Nanobody design against a bacterial addiction module antidote protein

The target is a bacterial addiction module antidote protein. Its site is a mostly helical surface near the N-terminus, with aromatic and small nonpolar side chains alongside several acidic ones.

Target sequence: MTSRSHDEWLREQLASDHEFMVEYLQAAFEESDTEDELLLALRAVVEAKGISKVAKTSGVKRESLSRALSPGGNPTLHTLAGVFKTLGLKISVHDAQGNDHDHPIMA

Starting nanobody (VHH, 117 residues): DVQLVESGGGVVQPGGSLRLSCVASGYRLILLDMGWYRQAPGKEREKVAHISGGGDTDYADSAKGRFTISRDESKNTVYLQMNSLRPEDTAAYYCRADIYAGGRDYWGQGTLVTVSS

The predicted pose of the binder on its target:
């Protein structure tokens, strides 16, 4: 008869384990079928860190951040960049083909 | 992507035991909400047991007290220990994984369990 909900466990992991948070967001970008699924994952991280705190540090209003990360939201690149910087993350890209060792691109 | 490979199914007598294994690839188990489902001929697929990324377990009433779900994080493997098997446990058993982010779910190919005298 445990009383801890799954959502409570996830929030604690996202708040306290930076490597888990990074892997969680990486999975969200790779595995989401819809933009809303990605937004919900970003919202989960932002809520775990404190939405008011993240908004303040990212230079956006709390209400705007909350709305942007809700279903049907459309955060600007500026907002997302601010959020990722606040989280200590950088955005990067990679080849969707997954050619880790067979991509002999000239420098 | 996640790939799930089940093994351990077979034919056993009533009262016997089997241990099913599901090896996951693509993500560590802590990022996966995993479970075992089964489908008997002519019936709908039903949940048997579930284990969260945090290790919390849940069982269908038909499994309580007889089945145990567990995991080995070093092998990225989830197990279903099935004891006191009954003929009504005969089914194809499927491993399922939900990734906490993104909403996708994945299924294994299934492993057949037959309980017969």
């Amino acid at each position: 008869m445990t009383s801890r909900s799954h959502d409570e466990w996830l929030r604690e992991q996202l708040a306290s384990d930076h490597e888990f948070m990074v892997e969680y967001l990486q999975a969200a970008f790779e595995e989401s079928d819809t933009e809303d699924e990605l937004l919900l994952a970003l919202r989960a991280v932002v809520e775990a860190k404190g939405i008011s705190k993240v908004a303040k540090t990212s230079g956006v209003k709390r209400e705007s951040l909350s709305r942007a990360l809700s279903p049907g939201g459309n955060p600007t690149l500026h907002t997302l960049a601010g959020v990722f910087k606040t989280l200590g993350l950088k955005i990067s890209v990679h080849d969707a083909q997954g050619n880790d060792h067979d991509h002999p691109i000239m420098a | 992507d996640v790939q799930l490979v089940e093994s351990g199914g077979g034919v056993v007598q009533p009262g016997g035991s089997l241990r099913l294994s599901c090896v996951a690839s693509g993500y560590r188990l802590i990022l996966l909400d995993m479970g075992w489902y089964r489908q008997a001929p002519g019936k709908e697929r039903e949940k048997v047991a579930h284990i969260s990324g945090g290790g919390d377990t849940d069982y269908a009433d038909s499994a309580k007290g007889r089945f145990t779900i567990s995991r080995d994080e070093s092998k990225n493997t989830v197990y279903l220990q099935m004891n006191s098997l009954r003929p009504e446990d005969t089914a194809a058993y499927y491993c399922r994984a939900d990734i906490y982010a993104g909403g996708r779910d994945y299924w294994g190919q299934g492993t057949l369990v037959t309980v017969s005298s």

Numbering runs sequentially along each chain, not by an antibody scheme. Nothing here has been made or assayed; all structures and binding outcomes are computed.

1. G54S/Y100I/R104K. In the starting binder, Gly54 (CDR2) grazes target Trp9, Tyr100 (CDR3) rests against target His6, Trp9 and Tyr24, and Arg104 (CDR3) forms salt bridges with target Glu31 and Asp33. Under these swaps, the interface is predicted to become stronger. The pose shifts: Ser54 meets target Trp9, Ile100 sits on target Phe20 and Tyr24, and Lys104 keeps the Glu31 bridge. Better packing on the aromatic patch may explain the gain, though no swap is isolated. This candidate becomes the current lead.

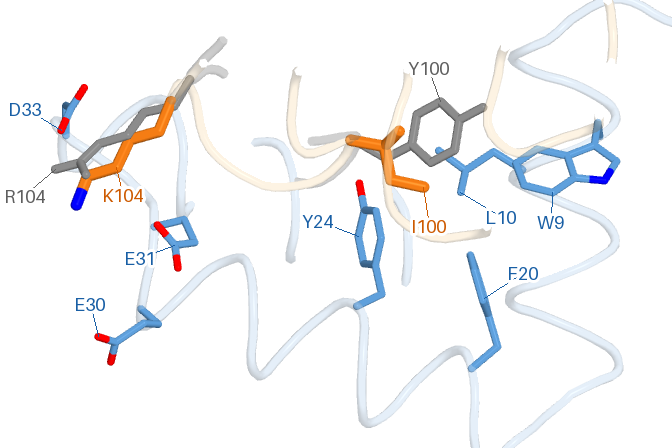
Y100I/R104K near target Phe20, Tyr24, Glu31 and Asp33, with old side chains gray, new ones orange and target residues blue. Dashes in these pictures mark polar contacts in a single prediction; the text counts only contacts that most of the models share.

2. Y27F/I100Y/K104F. Binder Tyr27 (CDR1) touches target Ala27 and hydrogen-bonds to Glu31, binder Ile100 covers target Phe20 and Tyr24, and binder Lys104 pairs with target Glu31. When it comes to this set, predicted binding gets much worse. No reliable pose emerges. Removing a hydroxyl and a positive charge plausibly deprives Glu31 of two partners.

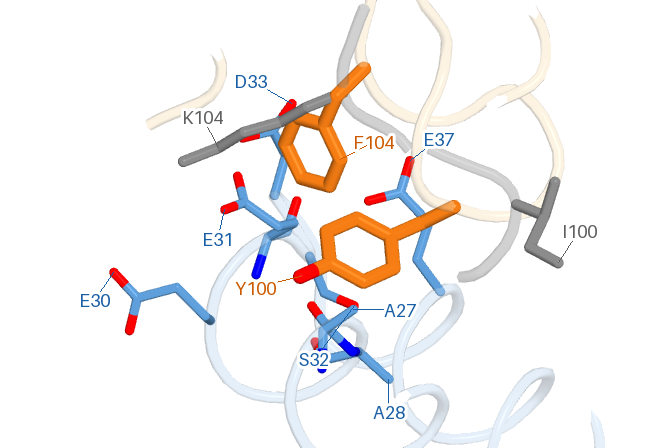
I100Y/K104F laid onto the current lead's pose, near target Ala27, Glu31 and Asp33.

3. R28N/L31Y. In CDR1, Arg28 forms a salt bridge with target Glu23, and Leu31 nestles among target Phe20, Glu23 and Tyr24. This variant is expected to bind far less avidly than the current lead. Its placement is uncertain. Asparagine cannot supply the charge, and tyrosine may be too large for the leucine's seat; either could be responsible.

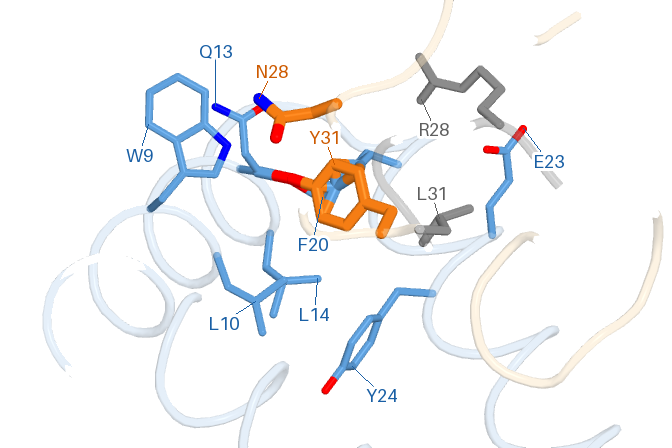
R28N/L31Y with target Phe20, Glu23 and Tyr24.

4. Y27F/S54R. Binder Tyr27 offers its hydroxyl to target Glu31, while binder Ser54 lies against target Trp9. The pair's computed standing is far below the current lead. Phe27 and Arg54 keep the same packing partners, but the hydrogen bond is gone, the pose moves, and binder Lys104 stops packing against Glu31. The hydroxyl may matter, although the bulky arginine could also be at fault.

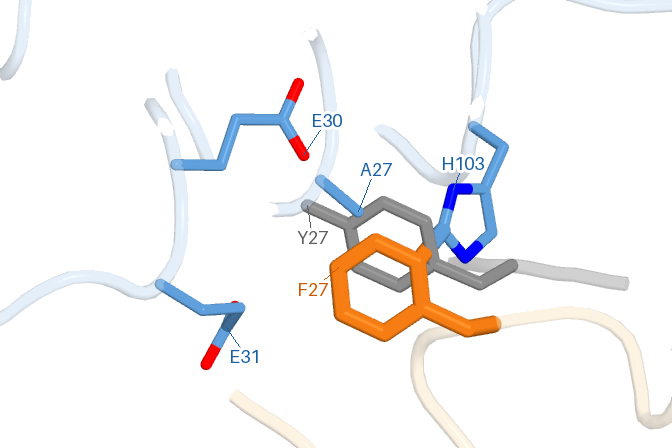
Y27F beside target Ala27, Glu30 and Glu31.

5. G102H. Gly102 in CDR3 only brushes target Ala28, Glu31, Ser32 and Glu37. The swap appears detrimental to predicted binding. His102 presses against target Glu31 and Glu37, while binder Lys104 loses its packing with target Asp33. The ring may cost more in disturbance to the loop than its new contacts return.

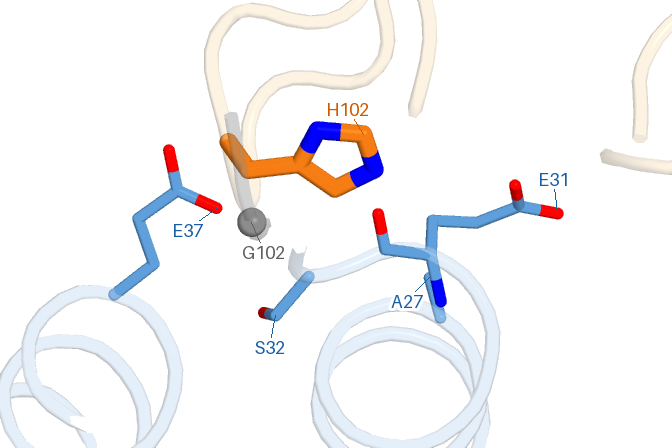
G102H among target Ala27, Glu31, Ser32 and Glu37.

6. I30L/A101L. Ile30 in CDR1 touches target Trp9 and Phe20, and Ala101 in CDR3 fits against target Tyr24, Ala27 and Ala28. Here is what the pair does: it sharply lowers predicted affinity. The pose shifts and Leu30 loses Trp9, though Leu101 keeps its neighbors and binder Lys104 gains polar contacts. The lost aromatic contact could be responsible, as could a larger residue wedging CDR3 away from the helix.

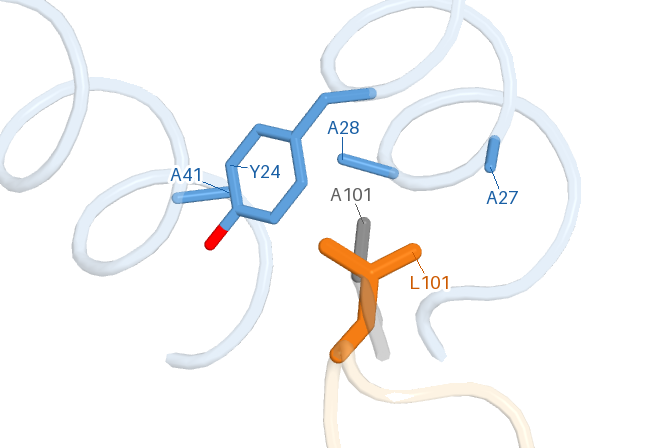
A101L facing target Tyr24, Ala27 and Ala28.

7. L31A/D33P/S54G. Binder Leu31 sits among target Phe20, Glu23 and Tyr24, the binder's own Asp33 (CDR1) skims target His6, and its Ser54 contacts target Trp9. Under these swaps, the interface is expected to become much weaker. There is no trustworthy pose to inspect. Alanine and glycine remove packing surface, and proline may distort the end of CDR1.

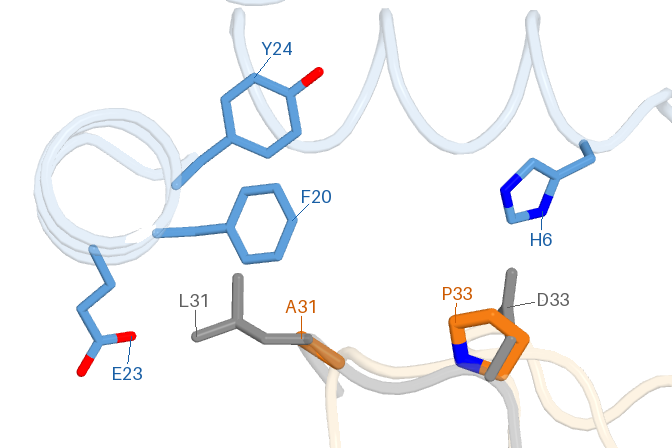
L31A/D33P overlaid on the current lead's pose, near target His6, Phe20, Glu23 and Tyr24.

8. A101Y. The methyl group of binder Ala101 lies against target Tyr24, Ala27 and Ala28. With tyrosine here, modelled binding gets much worse. The candidate cannot be placed with confidence. As a lone swap, it suggests that the loop lies too close to the helix to admit a large side chain, consistent with the leucine in candidate 6.

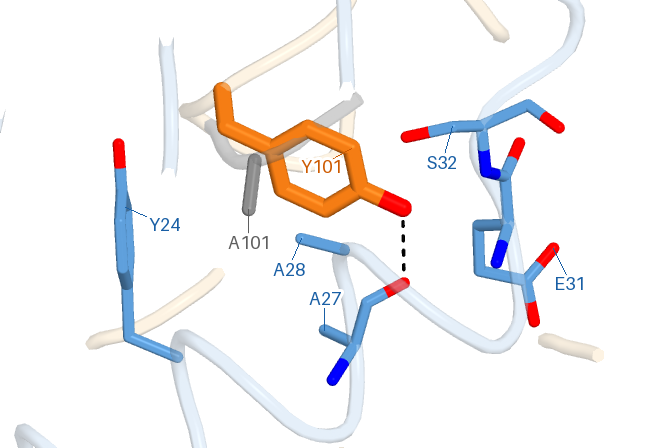
A101Y with target Tyr24, Ala27, Ala28 and Glu31.

9. G102L. Binder Gly102 makes only glancing contact around target Ala28 and Glu31. The leucine variant is predicted to bind less avidly than the current lead. In a shifted pose, Leu102 takes over target Ala27 and Ala28, and binder Ala101 loses both. The added bulk seems to displace an existing fit more than extend it.

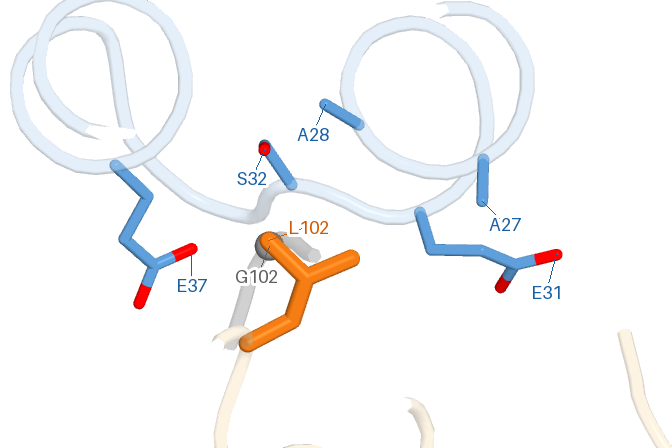
G102L near target Ala27, Ala28 and Glu31.

10. I99G. Ile99 in CDR3 leans on target Glu31. In the prediction, this candidate underperforms the current lead by a wide margin. Gly99 holds no lasting contact, and the pose moves: binder Ile100 leaves target Phe20 and Tyr24, and binder Ala101 also leaves Tyr24. Ile99 probably braces the loop in a way that flexible glycine cannot.

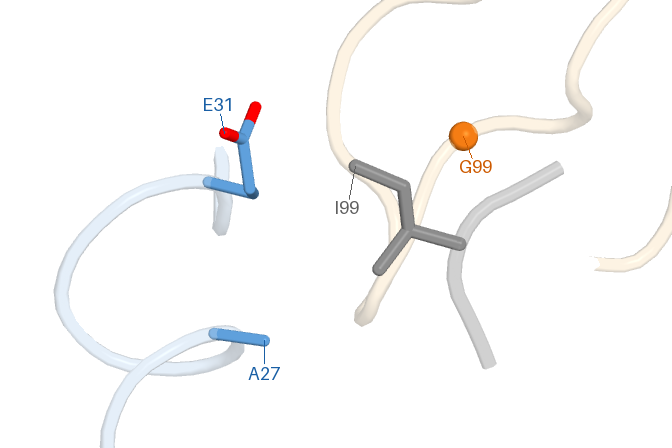
I99G beside target Ala27 and Glu31.

11. S52A/Y106R. Ser52 in CDR2 has no persistent target contact, and Tyr106 in CDR3 hydrogen-bonds to target Glu31. The pair appears beneficial to predicted binding. Neither new residue touches the target steadily, but binder Lys104 trades packing against target Asp33 for a salt bridge with it. Extra positive charge near an acidic patch may help, though the contacts do not say which swap matters. Both carry forward into the current lead.

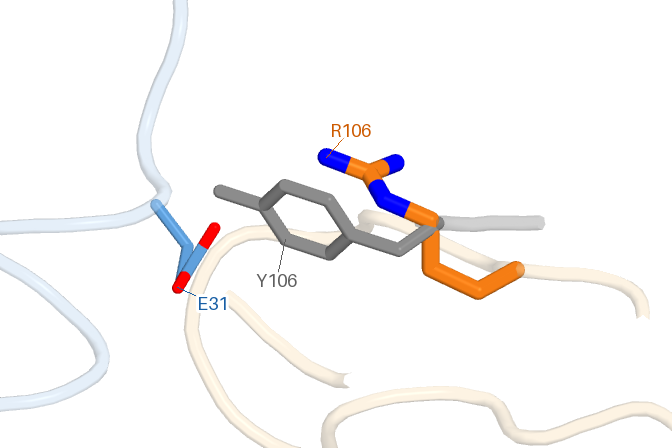
Y106R with target Glu31.

12. S54G/I99L/I100L. Binder Ser54 touches target Trp9, binder Ile99 touches target Glu31, and binder Ile100 covers target Phe20 and Tyr24. The effect of this set is to lower computed affinity. Leu99 adds target Ala27 and Leu100 exchanges Phe20 for Trp9, but Gly54 scarcely reaches Trp9 and binder Lys104 lets go of Glu31. Changed branching may reshape CDR3 enough to cost that salt bridge.

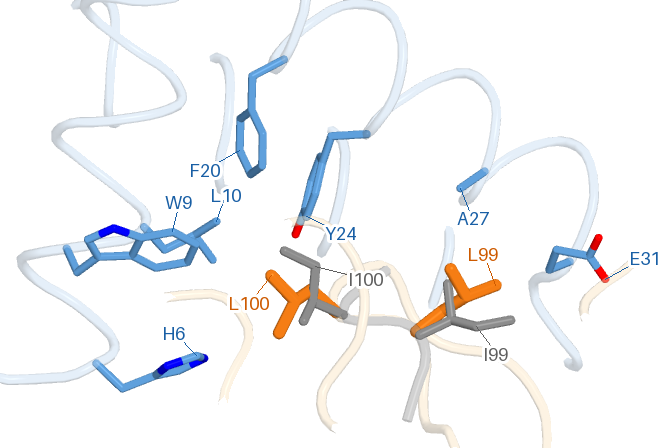
I99L/I100L among target Trp9, Phe20, Tyr24, Ala27 and Glu31.

13. L31I/G53N. Binder Leu31 contacts target Phe20, Glu23 and Tyr24, while Gly53 in CDR2 just reaches target Trp9. Under this pair, the modelled interface becomes much weaker. Ile31 loses Tyr24, although Asn53 settles against Trp9 and binder Arg28 gains contacts with target Glu19 and Glu23. Leucine's shape may be important, or position 53 may need glycine's backbone freedom.

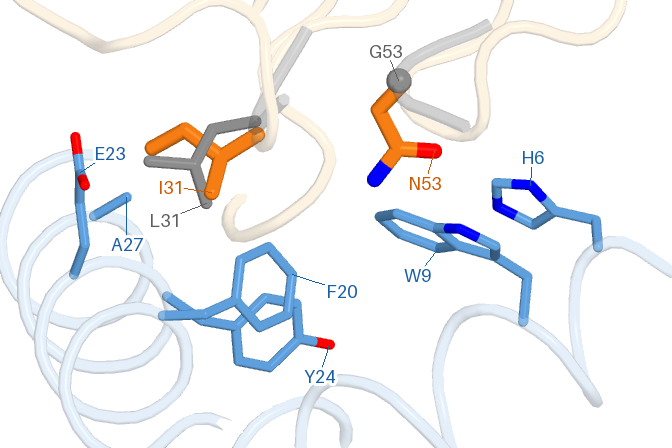
L31I/G53N near target Trp9, Phe20, Glu23 and Tyr24.

14. A52S/I99L/K104R. Binder Ala52 has no stable target partner, binder Ile99 rests on target Glu31, and binder Lys104 bridges target Glu31 and Asp33. For this set, predicted binding gets worse. Ser52 grazes target His6 and Leu99 adds target Ala27, but Arg104 hardly engages either acid. New links from binder Gly103 to target Glu37 and binder Arg106 to Glu31 apparently fail to compensate. Arg104 makes both bridges in the starting design, so their loss probably depends on its neighbors.

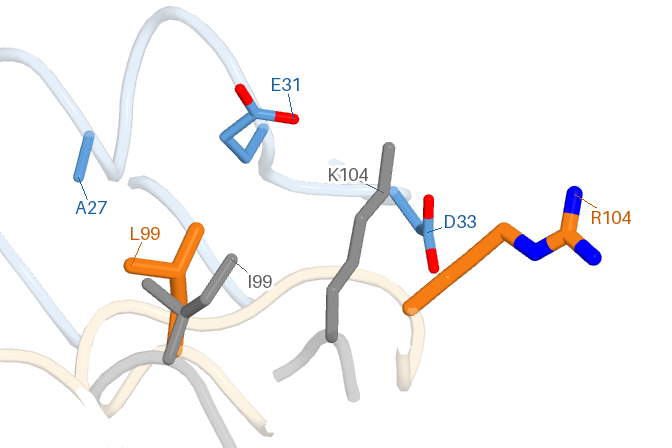
I99L/K104R with target Ala27, Glu31 and Asp33.

15. G26H/D33G. In CDR1, Gly26 lightly touches target Met106, and Asp33 lightly touches target His6. This variant is expected to bind far less avidly than the current lead. The pose shifts and Gly33 has no steady contact. Binder His26 and Tyr27 hydrogen-bond to target Glu30, and binder Arg106 replaces Lys104 in the bridge to target Glu31. Removing one glycine and adding another may alter CDR1's shape enough to outweigh the new bonds.

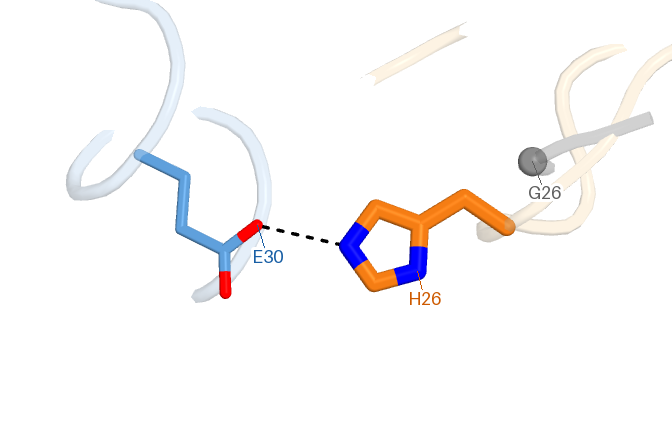
G26H beside target Glu30.

16. G102T. Binder Gly102 still only skirts target Ala28, Glu31, Ser32 and Glu37. By prediction, this candidate outperforms the current lead, and it takes over that role. Thr102 rests on Glu31, binder Asp33 gains a hydrogen bond to target His6, and binder Ile100 moves from target Phe20 and Tyr24 to Trp9 and Leu10. Binder Lys104 gives up packing against Glu31. Threonine seems compact enough to fill a gap that suits histidine and leucine poorly.

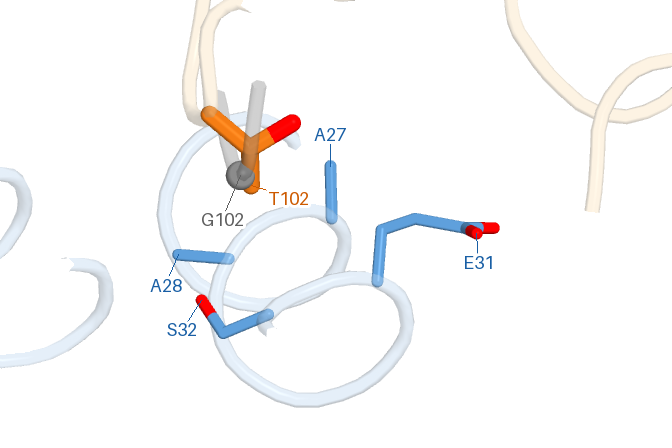
G102T among target Ala27, Ala28, Glu31 and Ser32.

17. I99G. Binder Ile99 still leans on target Glu31, now alongside binder Thr102. The swap appears strongly detrimental to computed binding. Gly99 loses that contact, binder Ile100 leaves target Leu10 for Phe20 and Tyr24, and hydrogen bonds from binder Asp1 to target Glu31 and binder Asp33 to target His6 disappear. Thr102 gains a hydrogen bond to Glu31, but apparently cannot replace isoleucine's support of the loop.

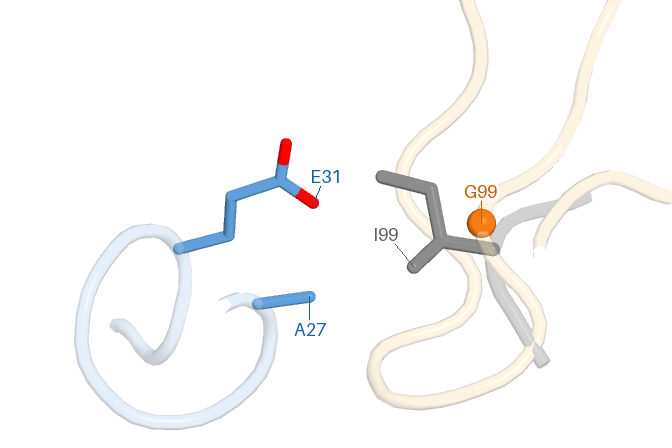
I99G near target Ala27 and Glu31.

18. Y27N/L31V/G53K. Binder Tyr27 engages target Ala27 and Glu31, binder Leu31 meets target Phe20, Glu23 and Tyr24, and binder Gly53 brushes target Trp9. Here is what the set does: it greatly lowers predicted affinity. Val31 keeps its partners, Lys53 lies on Trp9 and binder Arg28 gains contacts, but Asn27 disengages. Binder Ile30 loses Trp9, and binder Asp1 and Asp33 lose their hydrogen bonds. The missing tyrosine is a plausible cause, though it is not isolated.

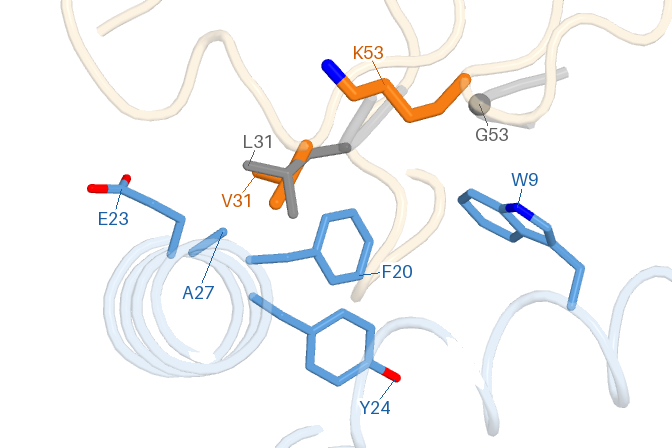
L31V/G53K with target Trp9, Phe20, Glu23 and Tyr24.

The best design overall is candidate 16, which carries S52A/G54S/Y100I/G102T/R104K/Y106R. It is predicted to bind far better than the starting nanobody, with a confidently modelled interface.

Final sequence: DVQLVESGGGVVQPGGSLRLSCVASGYRLILLDMGWYRQAPGKEREKVAHIAGSGDTDYADSAKGRFTISRDESKNTVYLQMNSLRPEDTAAYYCRADIIATGKDRWGQGTLVTVSS

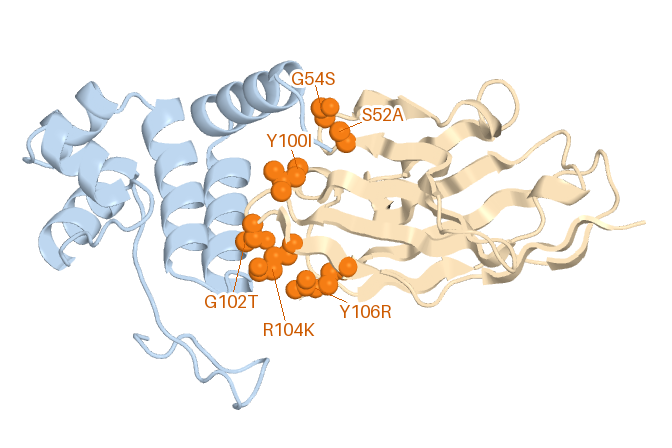
The whole final complex, with the target pale blue, the binder pale orange and side chains that differ from the start as orange spheres.

The predictions favor a binder that covers the target's aromatic patch with aliphatic side chains. Binder Ile30 and Leu31 span target Trp9, Phe20 and Tyr24, binder Ile100 reaches target Trp9 and Leu10, and binder Ser54 adds a small contact at Trp9. Close to the helix, single swaps give the clearest guidance for CDR3: isoleucine over glycine at 99, a small alanine at 101 and a compact threonine at 102.

For the acidic surface, the predictions favor hydrogen-bond donors and positive charges. In the final model, binder Tyr27, Arg106 and the Asp1 backbone engage target Glu31, binder Arg28 pairs with target Glu23, and binder Lys104 bridges target Asp33 and Glu37.

The predictions argue against glycine at binder position 99 and bulky side chains at 101 or 102. Every candidate that alters CDR1 also fares much worse, so that loop is best preserved, although those swaps all come in combinations. Added contacts do not ensure better predicted binding, especially when they displace ones already in place.